Client: How can a binder cover exposed nonpolar side chains while satisfying the charged and polar groups around them? That is the problem at a mostly helical site on my target, a bacterial TrfB transcriptional repressor domain-containing protein.

The target is: MARKQTRSMTQEEWDRLLPAMQTFTHLSTEIGHSVLVKGESNKDVAERVGRTKQNVGSTVKRIWDLYQSLAVDIEGEKLRKVDVWIPEKLALKVLKEAEKYAINQSKVE

My starting minibinder, 82 residues long, is: DILREELDNLLGNFIYMDGLDEKEKERLRELADNVDKFSKKEIRKILEELLEIAKKVAKSPNAKYFLIKRTKNLLEMLEEEQ

Backbone model:
Amino acid sequence: MARKQTRSMTQEEWDRLLPAMQTFTHLSTEIGHSVLVKGESNKDVAERVGRTKQNVGSTVKRIWDLYQSLAVDIEGEKLRKVDVWIPEKLALKVLKEAEKYAINQSKVE
Amino acid sequence: DILREELDNLLGNFIYMDGLDEKEKERLRELADNVDKFSKKEIRKILEELLEIAKKVAKSPNAKYFLIKRTKNLLEMLEEEQ
């Protein structure tokens, strides 16, 4: 049975997530950063911070779900893919405006 | 109470952004662990320091902009309560 085991993000992705984590306590933020960015195990983090492994896992899941629910964006805008027929002149205008997001489109998994 | 909760949350954002060295992270973590113990005057000094950290230390443009804005908002909140 194949499983995707690794929930991780880069420090750059973490920094972009910070505005969405305004309501997290510093301990919850430490838990999330330790597991998702530094790659520490839930068990090791739980022992260090004095919490249960279940609590650490729940905190990590909250942050991971937040990460997955946010589109990769620039300047805080949420991105979506558009696949519709429109007049060519309008399409060219849209594509011109979309050029600033080109890097994010190549990172779509 | 709300002010101290916001300060706790803000300190967590500063601690785990890219750019801080370990000595400064440890100092900010101690502040976060003790937010309930600070007077409003002390909180003002902490926020003024955080504003300088965001301006001078934050490496991510997104984090820098966000942290400056949020720190200023808390300073405004503190002044309105006086």

Consultant: Every structure and outcome here is a computed estimate, not a measurement. At the start, the binder's first helix lies along the site, with Y16 against the target's W14, T29, E30 and H33. Its second helix meets target H26, and its fourth covers target L18, P19 and Q22. Each step is compared with the parent sequence, the best design so far.

Client: Would N13L, Y16F and S60L together bind better or worse than the start?

Consultant: Better, by prediction, so this becomes the parent sequence. Binder L13, in the first helix, rests on target L18 as asparagine did, but offers a nonpolar surface. Binder F16 gives up the hydrogen bond to target E30 yet stays against T29, E30 and H33. In a binder loop, L60 touches target R16 as well as D15. Extra nonpolar burial may explain the gain, though no single mutation can be credited.

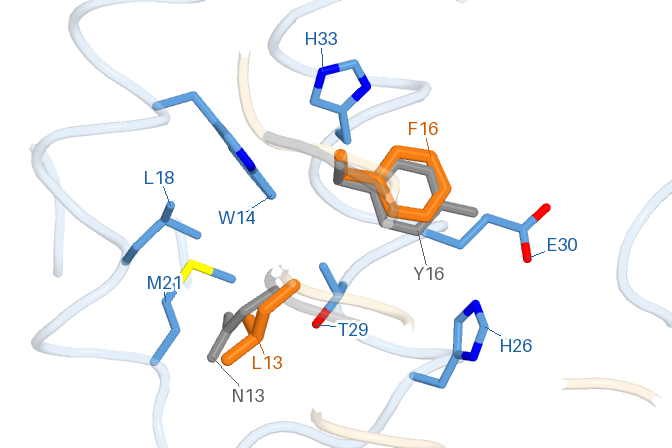
Y16F and N13L near target W14, L18 and H33, with old side chains gray, new ones orange and target residues blue. Only one of the repeated predictions is pictured each time, with dashes for its possible hydrogen bonds; the discussion ignores those that don't recur across predictions.

Client: Would N9R with N73R be a step backward?

Consultant: No, a predicted step forward, and both join the parent sequence. Binder N9 touched target T25 and bonded to the H26 backbone. R9 instead stretches from the first helix along the target loop at Q22, T23 and F24, hydrogen-bonding to the T23 backbone. Arginine's long stem and donor tip suit such a loop. Binder position 73 has no lasting contact either way, so R9 is the likelier contributor.

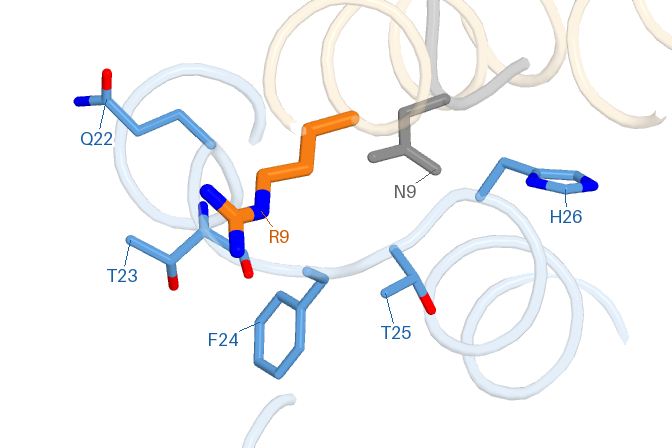
N9R beside target Q22, T23 and F24.

Client: If F16V, D18H and K69N were the only differences, would binding stay the same?

Consultant: No, it is predicted to fall sharply. Binder V16 reaches the same target patch, presumably filling it less well than a ring. Binder H18, in the loop after the first helix, loses the backbone hydrogen bond that D18 made to target D15. Binder position 69 stays out of contact.

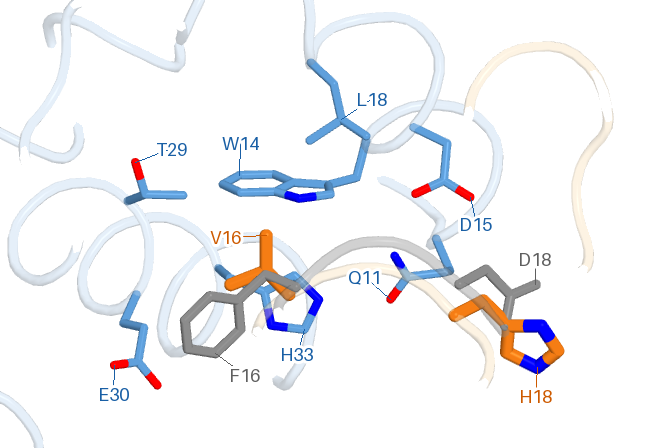
F16V and D18H with target W14, D15 and H33.

Client: How does the R4Y, L60R variant bind compared with the parent sequence?

Consultant: More weakly, in the model. Binder position 4 makes no stable contact before or after. Binder R60 leaves target R16 and lies against E12 and D15. Those acids look inviting, but leucine's fit against D15 and R16 may be worth more.

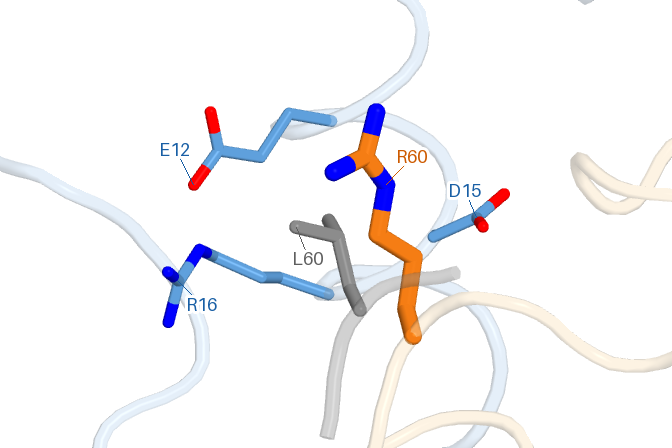
L60R among target E12, D15 and R16.

Client: Should R9T, F16Q and F66W be kept for affinity?

Consultant: No; they are predicted to undermine binding severely, and no reliable pose emerges. The binder loses the arginine along the target loop and the ring beside target W14, while its fourth-helix ring over target L18, P19 and Q22 grows bulkier. Any of these could be responsible.

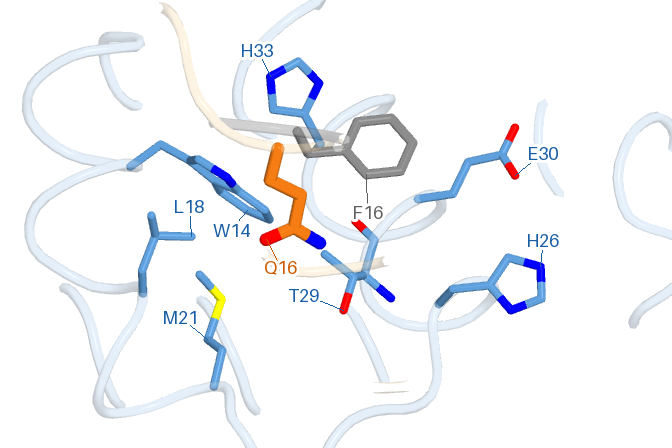
F16Q overlaid on the parent's pose, near target W14 and H33.

Client: Do D8L, L13A and K69E make the binder stick better?

Consultant: No, predicted binding is much worse. Leucine at binder position 8, in the first helix, cannot make aspartate's side-chain hydrogen bonds to target H26. Binder A13 only grazes target L18, where leucine covered L18, M21 and Q22. A polar anchor and a nonpolar contact weaken together, while binder E69 remains out of contact.

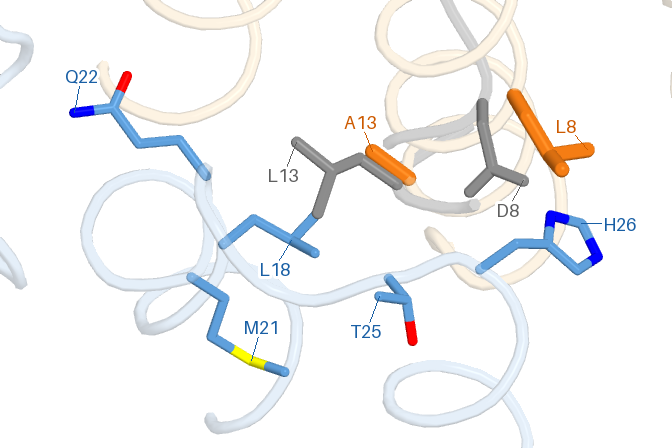
D8L and L13A with target L18, M21 and H26.

Client: Would M17A with L60R bind better or worse than the parent sequence?

Consultant: Worse, according to the prediction. Binder loop position 17 only brushes the target with either side chain. Binder R60 forms a salt bridge with target E12, but the packing on D15 and R16 goes, and binder L13 slips off target L18. An exposed salt bridge competes with water, so it may not repay those losses.

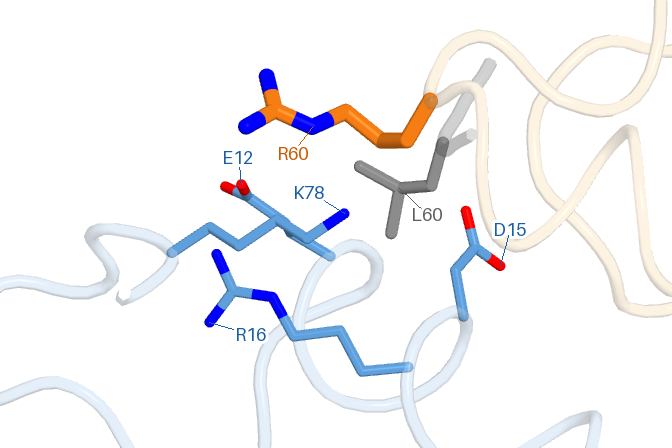
L60R with target E12, D15 and R16.

Client: Would F16Y, A32Q and F66L set the binder back?

Consultant: Yes, predicted binding worsens greatly, with no dependable pose. Binder A32, in the second helix, sat against target H26, where glutamine may be too large. Leucine at binder 66 may cover target L18 and P19 less fully. Tyrosine at binder 16 was accommodated at the start, making it the weaker suspect.

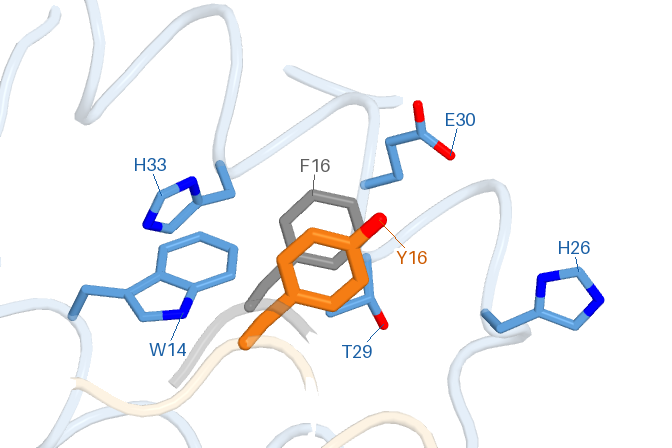
F16Y near target W14, E30 and H33.

Client: With only L13R and D33E changed, would binding hold steady?

Consultant: No, a large decrease is expected. Binder R13 hydrogen-bonds to target T29 and the backbones of L18, M21 and F24, but brings a charge into a largely nonpolar spot. Binder R9 loses its bond to target T23, and E33, in the binder's second helix, loses aspartate's bond to target H26. New hydrogen bonds need not mean a better interface.

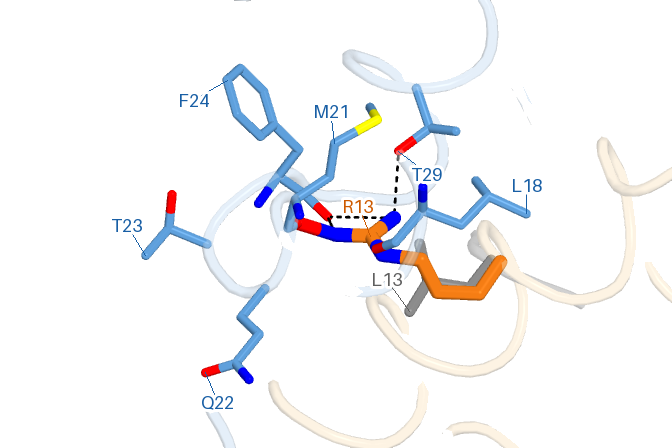
L13R among target L18, M21, F24 and T29.

Client: How does the D18F, L60F, K69L variant compare?

Consultant: It is modelled as binding far more weakly. Binder F18 keeps the contacts with target Q11 and D15 and removes a like-charge pairing with D15. Binder F60 shifts from target R16 toward E12, and L69 makes no lasting contact. These modest changes do not explain so large a drop.

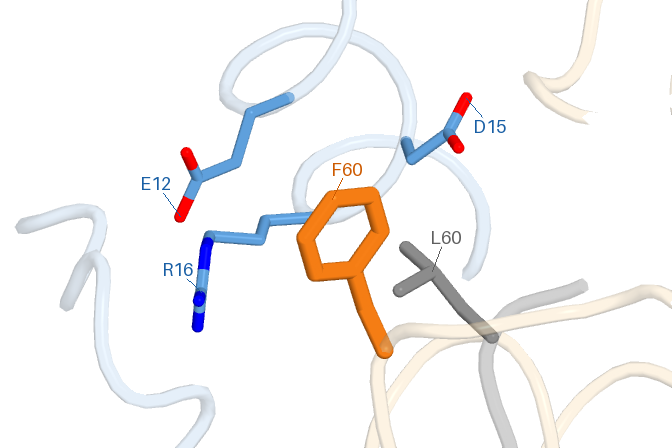
L60F with target E12, D15 and R16.

Client: Are F16Y, D18K and L60G worth taking forward?

Consultant: No; they appear to damage predicted binding badly. Binder Y16 and K18 keep their predecessors' packing and backbone bonds. Binder G60, with no side chain, loses contact with target D15 and R16. That is the visible loss, though the lysine could also contribute.

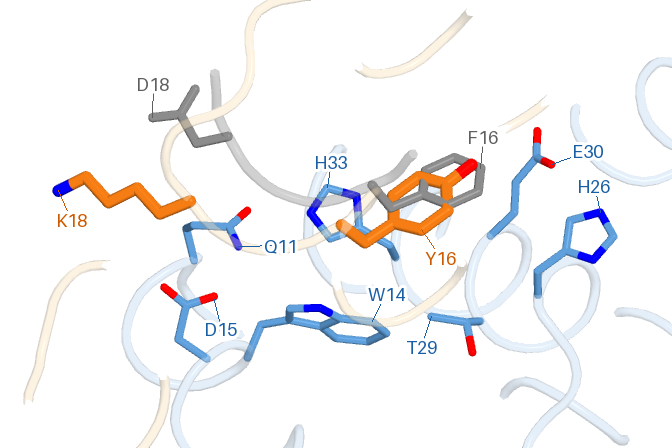
F16Y and D18K with target Q11, W14, D15 and H33.

Client: Do F16Y, M17S and R70L improve the grip?

Consultant: No, they worsen it in the prediction. Binder Y16 keeps the ring's contacts, S17 remains peripheral, and L70, in the fourth helix, settles against target Q22, which arginine only skimmed. However, binder R9 loses its bond to target T23 and binder L13 leaves target M21, so the cost may be indirect.

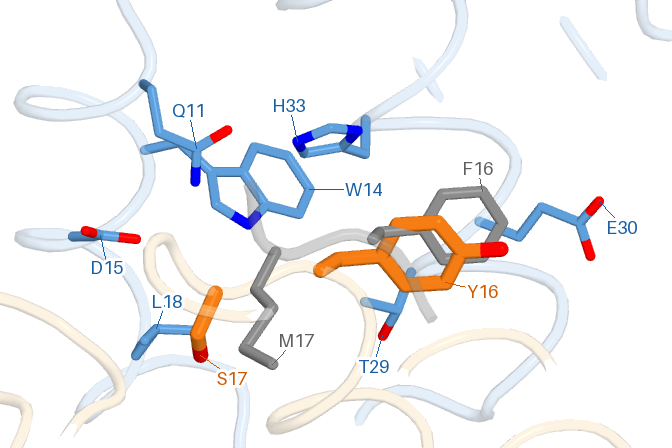
F16Y and M17S near target W14, D15 and L18.

Client: Would F16Y with K69R bind better or worse?

Consultant: Neither; predicted binding is about the same, and the parent sequence stays. Binder Y16 covers the same target residues and adds a backbone hydrogen bond with H33, while R69 stays out of contact. Either ring seems acceptable, which suggests that the companions of F16Y caused the earlier losses.

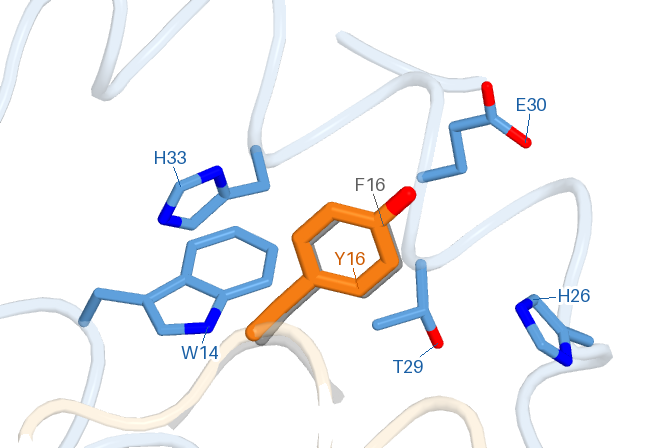
F16Y against target W14, T29, E30 and H33.

Client: Would M17S with D18K be a step backward?

Consultant: Yes, a large one in the model. Binder S17 still hardly meets the target. Binder K18 touches target Q11 but loses the backbone bond to D15, and a new salt bridge from binder R29 to target E30 brings no rescue. M17S appeared in a milder loss, so I suspect the lysine. Aspartate may help shape this loop despite the neighbouring acid.

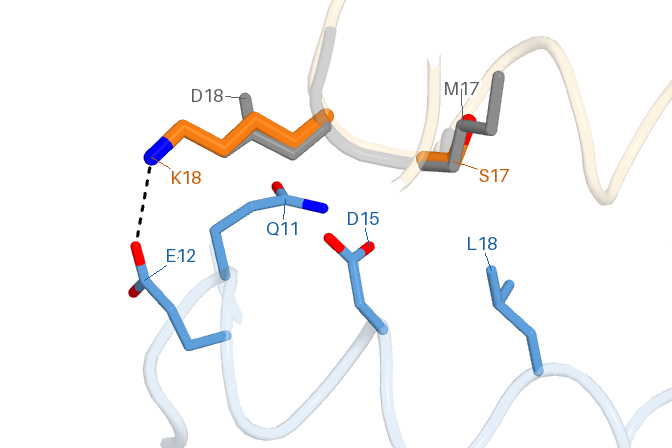
D18K and M17S beside target Q11 and D15.

Client: If only L13E and A32F differed, would binding be unchanged?

Consultant: No, it is predicted to drop steeply, leaving no trustworthy pose. Glutamate would put a charge where binder L13 covered target L18 and M21, and phenylalanine could crowd target H26 where binder A32 fitted. Both explanations are inferences from the parent's structure.

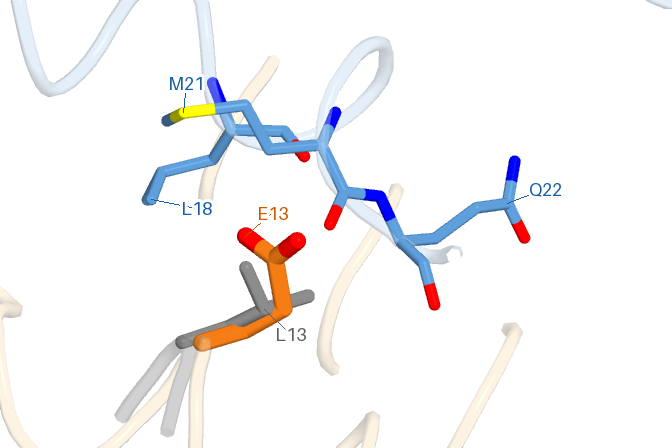
L13E overlaid on the parent's pose, beside target L18, M21 and Q22.

Client: How does the F16I, F66M, K69S variant bind?

Consultant: Far more weakly, by prediction, and without a settled pose. Binder position 69 had no stable contact to lose, but the rings against target W14 and P19 are both gone. Isoleucine and methionine remain nonpolar, so shape may matter as much as greasiness.

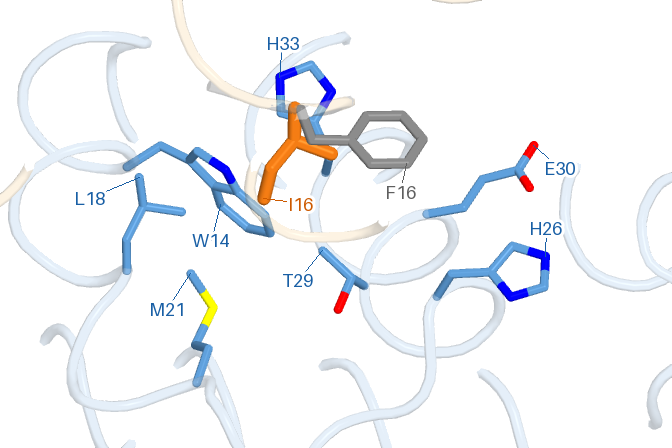
F16I overlaid on the parent's pose, near target W14, T29 and H33.

Client: Should D18K, D33N and R70L go into the design?

Consultant: No; predicted binding suffers heavily. Binder K18 keeps the backbone bond to target D15, N33 still bonds to target H26, and L70 only skims target Q22. Binder L60 loses target R16, but the contacts explain little. Every variant replacing binder D18 has fared much worse, though always with other mutations present.

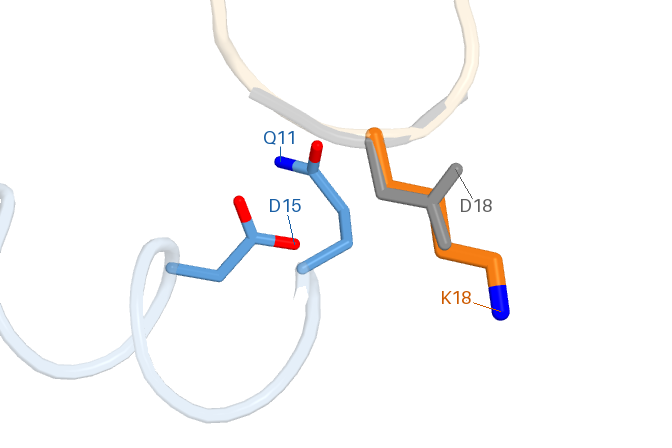
D18K beside target Q11 and D15.

Client: Do L13Y and F16Q make the binder hold on better?

Consultant: No, binding is predicted to be much worse, and the model finds no convincing pose. Tyrosine may be too bulky where binder L13 met target L18, M21 and Q22, and glutamine lacks the flat face that binder F16 laid against target W14 and H33.

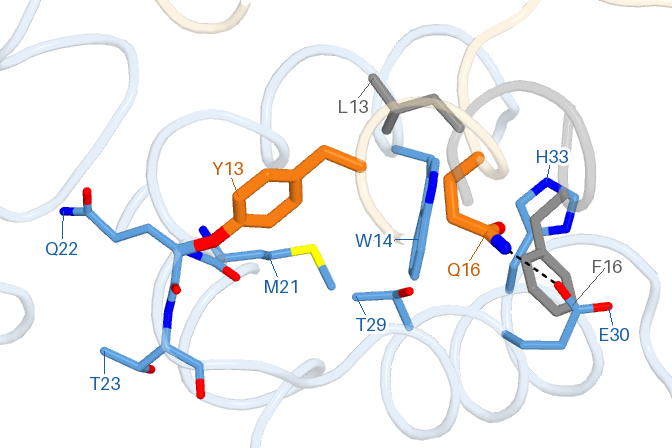
F16Q and L13Y overlaid on the parent's pose, near target W14, M21 and H33.

Client: Which design is best overall?

Consultant: The one carrying N9R, N13L, Y16F, S60L and N73R. It is predicted to bind far better than the start, with a confidently modelled interface.

Its sequence is: DILREELDRLLGLFIFMDGLDEKEKERLRELADNVDKFSKKEIRKILEELLEIAKKVAKLPNAKYFLIKRTKRLLEMLEEEQ

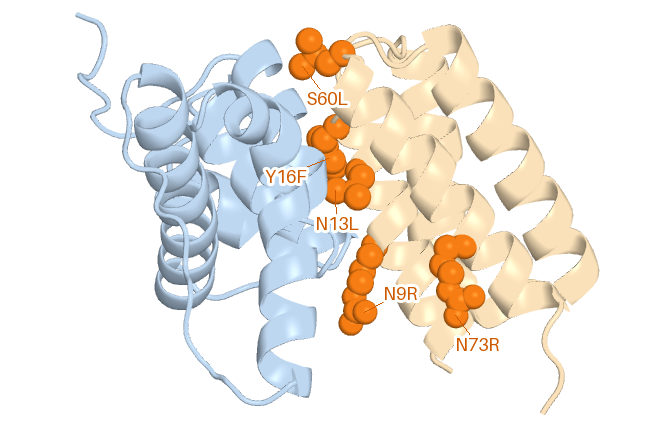
The final complex, with the target pale blue, the binder pale orange and side chains changed from the start as orange spheres.

Client: What does this target want from a binder?

Consultant: The predictions favor a nonpolar core with polar anchors around it. The core uses leucine at binder 13 against target L18 and M21, phenylalanine or tyrosine at binder 16 against target W14 and H33, and phenylalanine at binder 66 over target L18 and P19. Leucine at binder 60 covers target D15 and R16. For anchors, they favor binder R9 along the target loop and binder D8 and D33 bonding to target H26, with a small A32 alongside. Binder D18 is best kept, even beside target D15.

Since mutations came in groups, the cautions are inferences. The predictions discourage charge or a large size change at binder 13, losing the ring at 16, replacing F66, enlarging A32, and giving up L60 for a salt bridge.